# Antibody mutations against HypA

Target, hydrogenase maturation factor HypA: MHELAVTESLLKTATEYALENDAKKVTSLNLLIGTLSGIVDDSVQFYWDMISADTICSQAKLNIERQPAKFKCQSCQTEYALDGELSPCPNCGSVNIRVIAGDEFLLQSIEIEK

Starting antibody Fv, numbered sequentially along each chain: VH: QVQLQESGPGLVKPSETLSLTCTVSGGSSSRSLRRLGWIRQPPGKGLEWIGSIFRSELTYYNPSLKSRVTISVDTSKNQFSLKMNSMTAADTAVYYCARALRQKSKKNLIDLFYAFEYWGQGTLVTVSS VL: QSALTQPPSVSGAPGQRVAISCTGSSANLGRSGNVHWYQQLPRTAPKLLIYGNNKRPSGVPDRFSGSQSGTSASLVITGLQPEDEADYFCQSYVFAERTIVFGTGTKVTVL

Predicted starting complex, target first:
């Protein structure tokens, strides 16, 4: 049900920005979703089709950009991508690492029809 | 041209409810109560967002304050209000109302961001017995 | 509750360049946020200085500039003037939580 709550947030936000611009219809939502977010594209699409019906966002396209996980070692400042499971810094072996990308959930923009 | 003015008591006793009103003028009459927020600043400290509305009566609150904050609008009076229950000394601050930039469409695209363009002068609220 | 981190203070002589960092997480500043900057002169309300990472409202001199990369943003003041002595705050928006987050603030001192 996590995807239902985030999908409801998308609908509310897209609707408010569209109406602020006197839109007749929302045609697209441009999303950024990190691979570490735990959000599954098909689940978001399923709930979107259900809750957006009979709204200004009816049949709007979801354009999803996936953001790969990235980390920064706090010991040597090396930035690296995760390929598979989490591991120590590939440069110095430190486990003191910070996520710098990949846990995003963001509506970046919408497209409308006036 | 949009002008914001906070009003309300400058002194509140501990455990009582703060009520502040922001009067909005100088904008389009039918859209004057859009994209408004309350922000506070304890003396000598940083800015803390309290809550906002966008276009509808739906409000968004700072999770740390949500349990004791109510934000509302009265369109007949062009007023944007804050109520905060159970005031303590930690709530002593300058309280601002502010209005965010309108994100206008470009070639039918609307970028989503929320930046406060207009600010009131602020009103100091002291919580003291 | 999770503030964006700024240095408490920076200083420079008139005419010099200063930079103010604003650091967050990937959730509250990475690609997720347009970063905005406010200038607050003593005993006044904040004023919008930069929005959308790098855009200047009308009336803001071009010696103020902003940028964002990774989980950090930066405000740069070139040609530092005495009137630039103020507090500076960054701000972002966390969409997943529908939360507005301010930075801890940086005092700029003109030597």
């Amino acid at each position: 049900m996590h995807e239902l709550a985030v999908t409801e947030s998308l609908l509310k936000t897209a609707t408010e920005y569209a109406l602020e611009n006197d839109a007749k219809k929302v045609t697209s939502l441009n999303l950024l979703i990190g691979t570490l977010s735990g959000i599954v594209d098909d689940s978001v699409q399923f709930y979107w089709d259900m809750i957006s019906a009979d709204t200004i966002c009816s049949q709007a396209k979801l354009n999803i950009e996936r953001q790969p996980a990235k980390f920064k070692c706090q010991s040597c400042q090396t930035e690296y991508a995760l390929d598979g499971e989490l591991s120590p810094c590939p440069n110095c072996g430190s486990v003191n690492i910070r996520v710098i990308a990949g846990d995003e959930f963001l509506l970046q923009s919408i497209e409308i029809e006036k | 041209q949009v002008q914001l003015q906070e009003s309300g008591p400058g002194l509140v006793k501990p455990s009582e409810t703060l009520s502040l009103t922001c009067t909005v003028s100088g904008g389009s009459s039918s859209r004057s109560l859009r994209r408004l927020g309350w922000i506070r600043q304890p003396p000598g400290k940083g800015l803390e967002w309290i809550g906002s509305i966008f276009r509808s009566e739906l409000t968004y609150y700072n999770p740390s304050l949500k349990s004791r904050v109510t934000i509302s609008v009265d369109t007949s009076k062009n007023q944007f209000s804050l109520k905060m229950n159970s005031m303590t000394a930690a709530d002593t601050a300058v309280y601002y109302c502010a209005r965010a930039l309108r994100q206008k469409s470009k070639k039918n695209l609307i970028d989503l961001f929320y930046a406060f363009e207009y600010w009131g002068q602020g009103t100091l609220v002291t919580v003291s017995s | 509750q999770s503030a964006l981190t700024q240095p408490p203070s920076v200083s420079g002589a008139p005419g010099q360049r200063v930079a103010i960092s604003c650091t967050g997480s990937s959730a509250n500043l990475g690609r997720s946020g347009n970063v905005h900057w406010y200038q607050q002169l003593p005993r006044t309300a904040p004023k919008l200085l930069i929005y959308g990472n790098n855009k200047r409202p009308s009336g803001v001199p071009d010696r103020f500039s902003g940028s964002q990369s990774g989980t950090s943003a930066s405000l740069v003041i070139t040609g530092l003037q005495p009137e630039d002595e103020a507090d500076y705050f960054c701000q972002s928006y966390v969409f997943a939580e529908r939360t507005i987050v301010f930075g801890t603030g940086t005092k700029v001192t003109v030597l």

All structures and effects reported here come from a computer model's assessment of the interface, not from experiments.

## Heavy-chain D111K and light-chain S32G

Q: Heavy-chain D111 in CDR-H3 grazes target Q108 and S109, and light-chain S32 in CDR-L1 grazes target L106. What does D111K/S32G do?

A: The variant is a far better predicted binder and becomes the working design. K111 keeps the same faint contacts, and G32 lies near target L32, L106 and Q108. Removing a negative charge may suit this acidic target, but the contacts explain little, and neither mutation is tested alone.

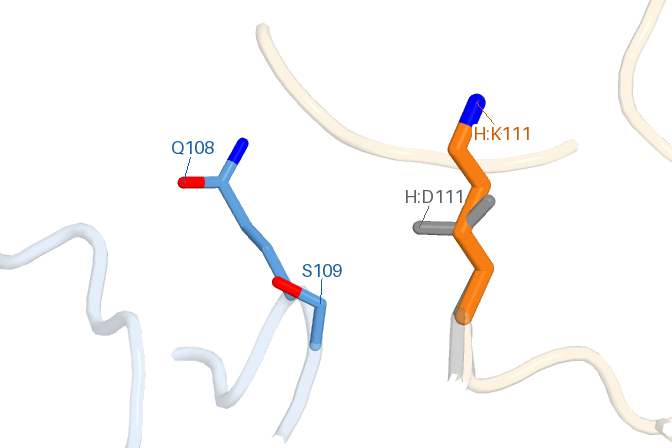
Heavy-chain D111K beside target Q108 and S109, with the old side chain gray, the new one orange and target residues blue. In every panel, a dashed line is a polar contact in that particular model; the text follows the consensus of the predictions, so the two can differ.

## Heavy-chain L109F

Q: Heavy-chain L109 in CDR-H3 rests on target strand residues S109 and E111. What happens with phenylalanine?

A: Predicted binding is about the same, so leucine stays. F109 covers the same two residues, suggesting that this polar surface offers a ring nothing extra.

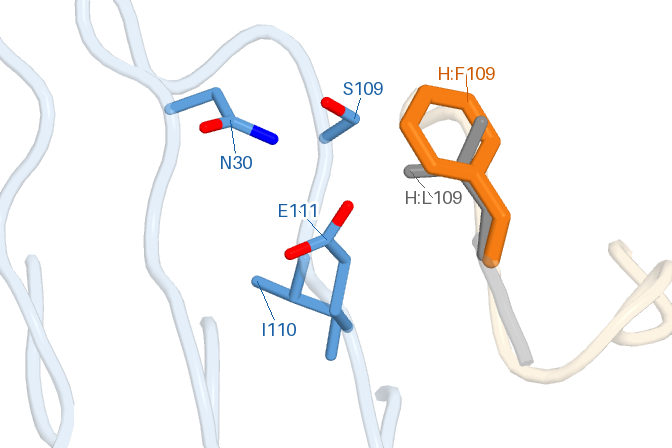
Heavy-chain L109F with target N30, S109, I110 and E111.

## Light-chain F95L

Q: Light-chain F95 in CDR-L3 nestles among target L10, T13, F105, L106 and L107. How does leucine fare there?

A: Predicted binding is much weaker, and F95 is kept. Leucine reaches the same residues but probably fills the greasy hollow between helix and strand less completely. Heavy-chain L112 also loses its backbone hydrogen bond with target Q108.

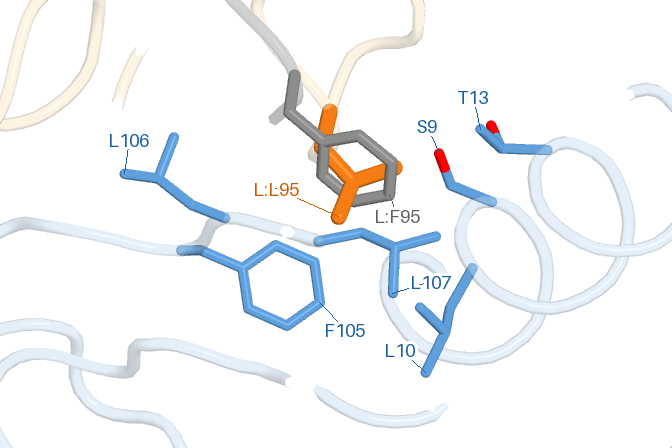
Light-chain F95L among target S9, L10, T13, F105, L106 and L107.

## Heavy-chain L109Y and light-chain S26N

Q: Heavy-chain L109 lies against target S109 and E111, while light-chain S26 in CDR-L1 hydrogen-bonds to target D103. What follows from L109Y/S26N?

A: The calculation strongly disfavors the pair, which is dropped. Y109 hydrogen-bonds to target S109 but leaves E111. N26 trades target D103 for a bond to the I100 backbone and contact with E104. Either exchange could be responsible.

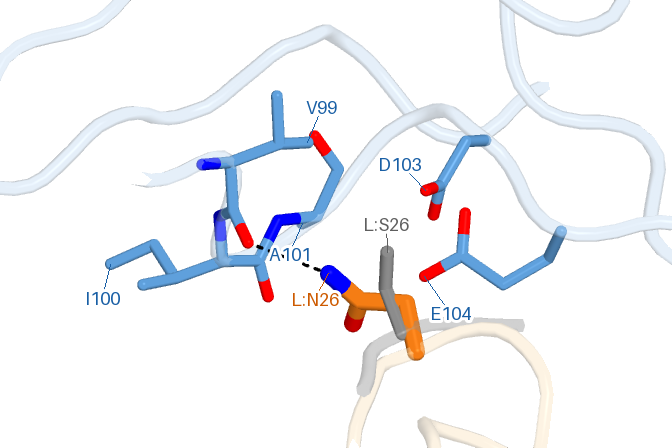
Light-chain S26N near target V99, I100, A101, D103 and E104.

## Heavy-chain L58S

Q: Heavy-chain L58 in CDR-H2 leans on K12 and E16 of the target helix. What does serine change?

A: This variant is more likely to bind, by the model, and L58S joins the working design. Serine hydrogen-bonds to target E16, so a small hydroxyl group seems to suit this charged surface better than a hydrocarbon.

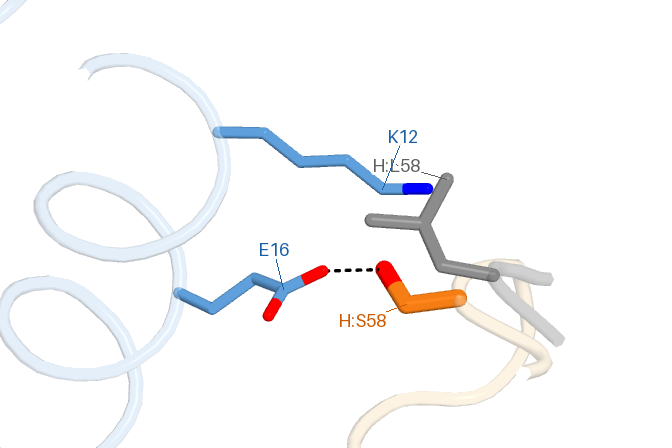
Heavy-chain L58S beside target K12 and E16.

## Heavy-chain L112Y

Q: Heavy-chain L112 in CDR-H3 contacts target Y17 and the L107–I110 strand, with a backbone hydrogen bond to Q108. What is the effect of tyrosine?

A: It gives a poorer predicted binder and is set aside. Y112 touches target Y17 and hydrogen-bonds to N21, but leaves the strand. The antibody shifts, losing CDR-H1 salt bridges to target E20 and D22. The ring is probably too bulky for the original site.

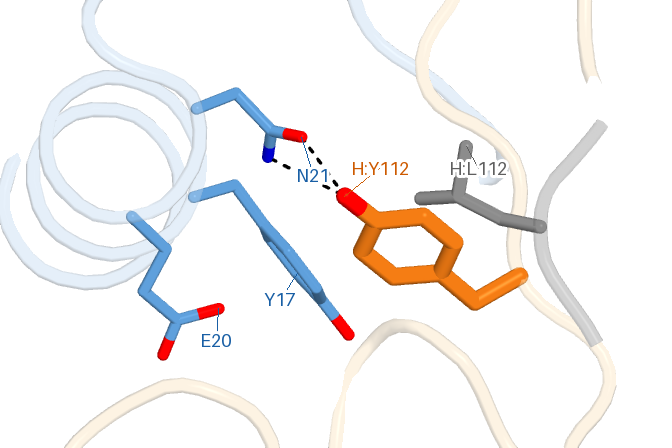
Heavy-chain L112Y with target Y17, E20 and N21, the old binder superimposed on the new pose.

## Light-chain R31P

Q: Light-chain R31 in CDR-L1 touches target L32, forms a salt bridge with E65 and hydrogen-bonds to Q67. What happens with proline?

A: The prediction hardly moves, and arginine stays. Proline gives up those bonds and rests on target Q67 and A101. The polar links may be worth little, or the new packing may offset their loss.

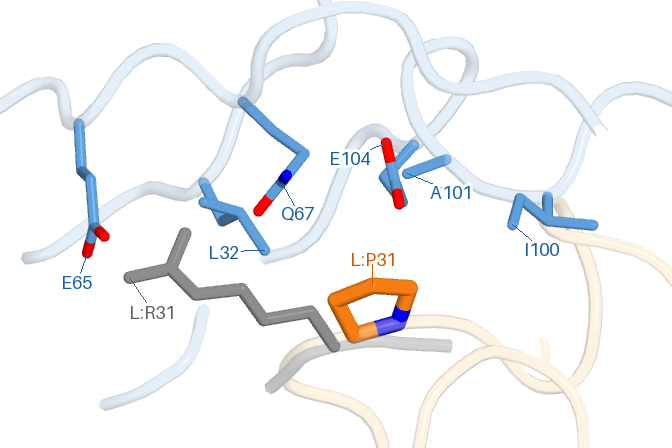
Light-chain R31P near target L32, E65, Q67, I100, A101 and E104.

## Heavy-chain R102Y

Q: Heavy-chain R102 in CDR-H3 holds target E20 through a salt bridge and a hydrogen bond to its backbone. How does tyrosine compare?

A: Predicted binding is weaker, so R102 remains. Tyrosine only brushes target E20, and salt bridges from heavy-chain R31, R34 and R55 also disappear. Arginine may help organize the charged network at this acidic helix end.

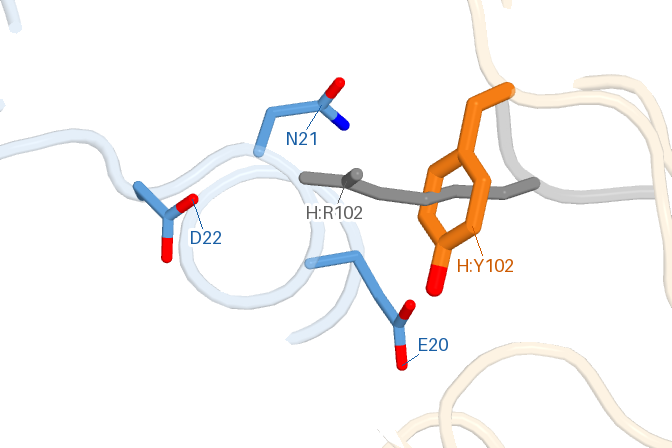
Heavy-chain R102Y beside target E20, N21 and D22.

## Heavy-chain N108G

Q: Heavy-chain N108 in CDR-H3 lies against target I112, and their backbones are hydrogen-bonded. What does removing the side chain do?

A: The calculation is essentially indifferent, and N108 is retained. Glycine preserves the backbone bond, which is probably this position's main contribution, while heavy-chain S105 gains contact with target I112.

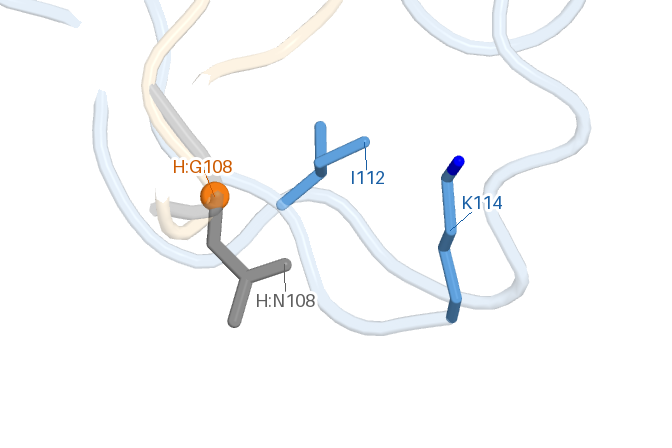
Heavy-chain N108G with target I112 and K114.

## Light-chain A27P

Q: Light-chain A27 in CDR-L1 only just reaches target D103. What comes of proline here?

A: Predicted binding holds level, and alanine stays. Proline sits more closely against target D103, but nonpolar contact with an aspartate probably earns little.

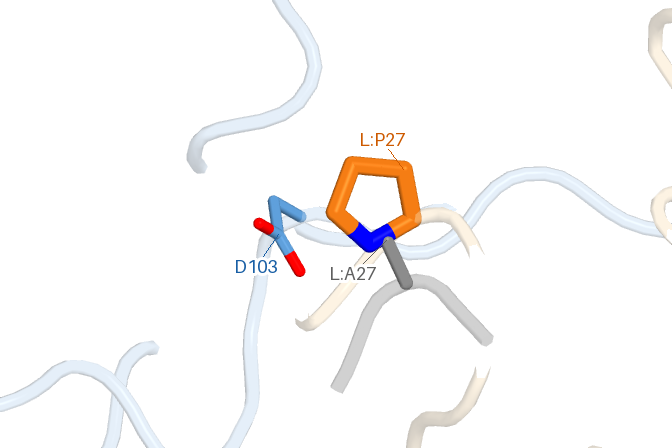
Light-chain A27P beside target D103.

## Heavy-chain S105T and light-chain R98F

Q: Heavy-chain S105 in CDR-H3 hydrogen-bonds to target K114 and, through its backbone, to N21. Light-chain R98 in CDR-L3 sits near the similarly charged target K12. How does S105T/R98F fare?

A: The variant is less likely to bind, by the model, and is discarded. T105 touches target N21 but loses both hydrogen bonds, and F98 finds no lasting contact. The lost bonds may outweigh any relief of repulsion, though the mutations' effects cannot be separated.

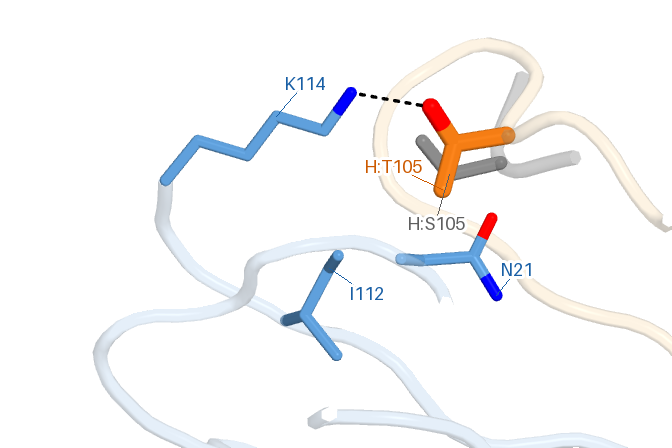
Heavy-chain S105T near target N21, I112 and K114.

## Heavy-chain L112I

Q: Heavy-chain L112 sits between target Y17 and the L107–I110 strand, backbone-bonded to Q108. What does isoleucine do?

A: The calculation favors it, and L112I enters the working design. It keeps all of leucine's contacts, so those alone do not explain the gain. Beta-branched isoleucine may stabilize a strand-like backbone while staying compact enough for a site that tyrosine fits poorly.

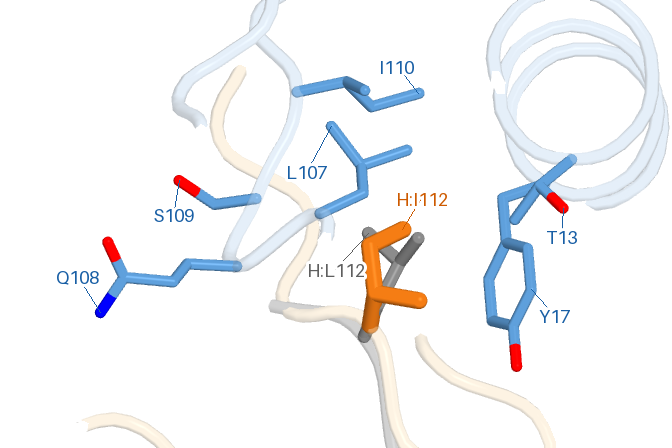
Heavy-chain L112I among target T13, Y17, L107, Q108, S109 and I110.

## Heavy-chain R31S and light-chain R98K

Q: Heavy-chain R31 in CDR-H1 forms a salt bridge with target D22. Light-chain R98, near target K12, now hydrogen-bonds to T13. What is the result of R31S/R98K?

A: Predicted binding is largely unchanged, and both arginines stay. S31 makes no persistent contact, and K98 settles against target S9. Neither original bond appears essential, although opposing effects could cancel.

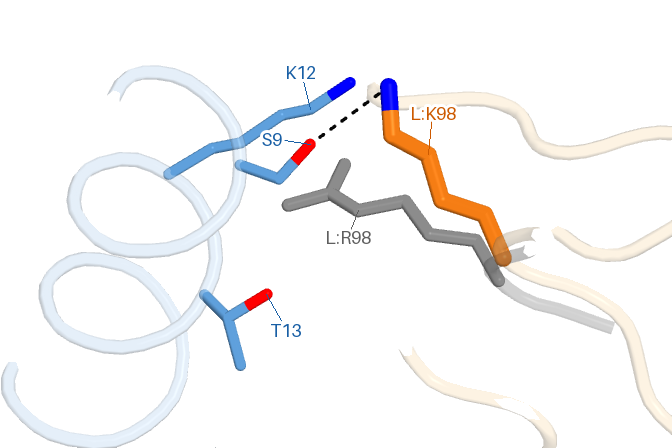
Light-chain R98K near target S9, K12 and T13.

## Heavy-chain L109F with L58S and L112I present

Q: Heavy-chain L109 still rests on target S109 and E111. How does phenylalanine behave in the current working design?

A: It is again a comparable predicted binder and is not adopted. The ring touches the same pair, so extra bulk seems to add little.

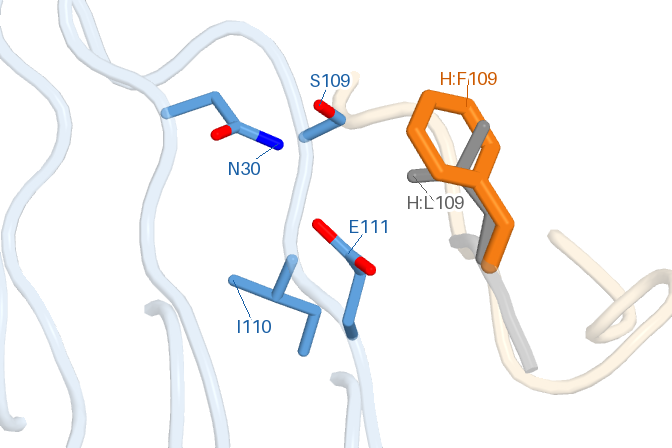
Heavy-chain L109F alongside target N30, S109, I110 and E111.

## Light-chain A27Y

Q: Light-chain A27 now hydrogen-bonds through its backbone to target D103. What does tyrosine change?

A: The model sees little difference, so alanine remains. The backbone bond persists and the ring gains no contact, suggesting that the side chain matters little here.

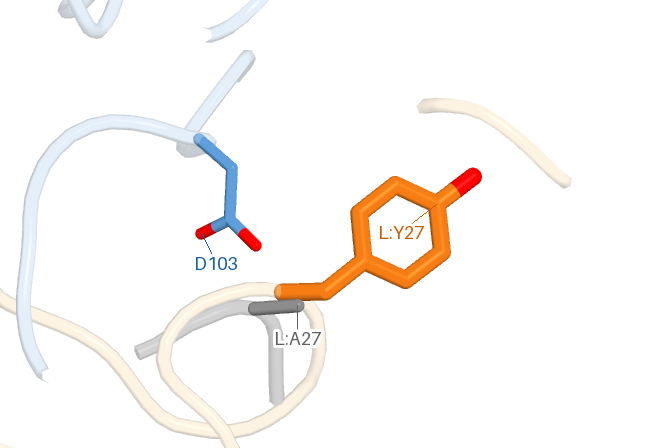
Light-chain A27Y beside target D103.

## The resulting design

The best design carries heavy-chain L58S/D111K/L112I and light-chain S32G. It is a far better predicted binder than the start, with a confidently modelled interface.

Its sequence: VH: QVQLQESGPGLVKPSETLSLTCTVSGGSSSRSLRRLGWIRQPPGKGLEWIGSIFRSESTYYNPSLKSRVTISVDTSKNQFSLKMNSMTAADTAVYYCARALRQKSKKNLIKIFYAFEYWGQGTLVTVSS VL: QSALTQPPSVSGAPGQRVAISCTGSSANLGRGGNVHWYQQLPRTAPKLLIYGNNKRPSGVPDRFSGSQSGTSASLVITGLQPEDEADYFCQSYVFAERTIVFGTGTKVTVL

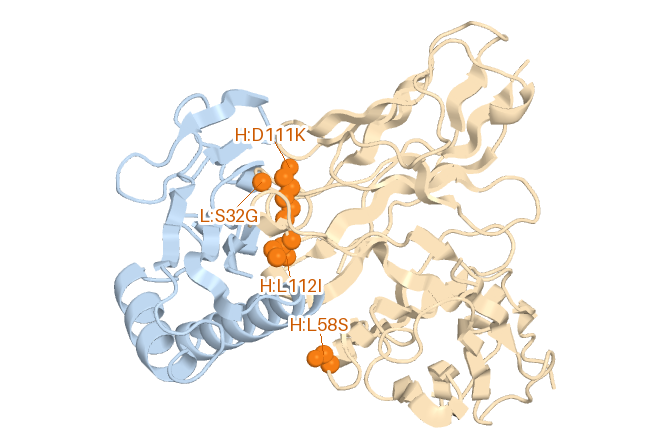
The final complex, with the target pale blue, the antibody pale orange and side chains that differ from the start as orange spheres.

## What HypA wants from a binder

The predictions favor nonpolar side chains well fitted between the target's helix and strand. Light-chain position 95 prefers phenylalanine to leucine against target L10 and F105–L107. Heavy-chain position 112 prefers isoleucine beside target Y17. Heavy-chain positions 108, 110 and 112 also pair their backbones with the target strand.

On the helix's charged face, the model favors polar partners: serine at heavy-chain 58 for target E16, and arginine at heavy-chain 102 for target E20. Heavy-chain K111 and light-chain G32 are supported only as a pair.

The calculations argue against light-chain F95L, heavy-chain L112Y or R102Y, and the combinations L109Y/S26N and S105T/R98F. Extra bulk at light-chain 27, or phenylalanine at heavy-chain 109, brings no predicted benefit.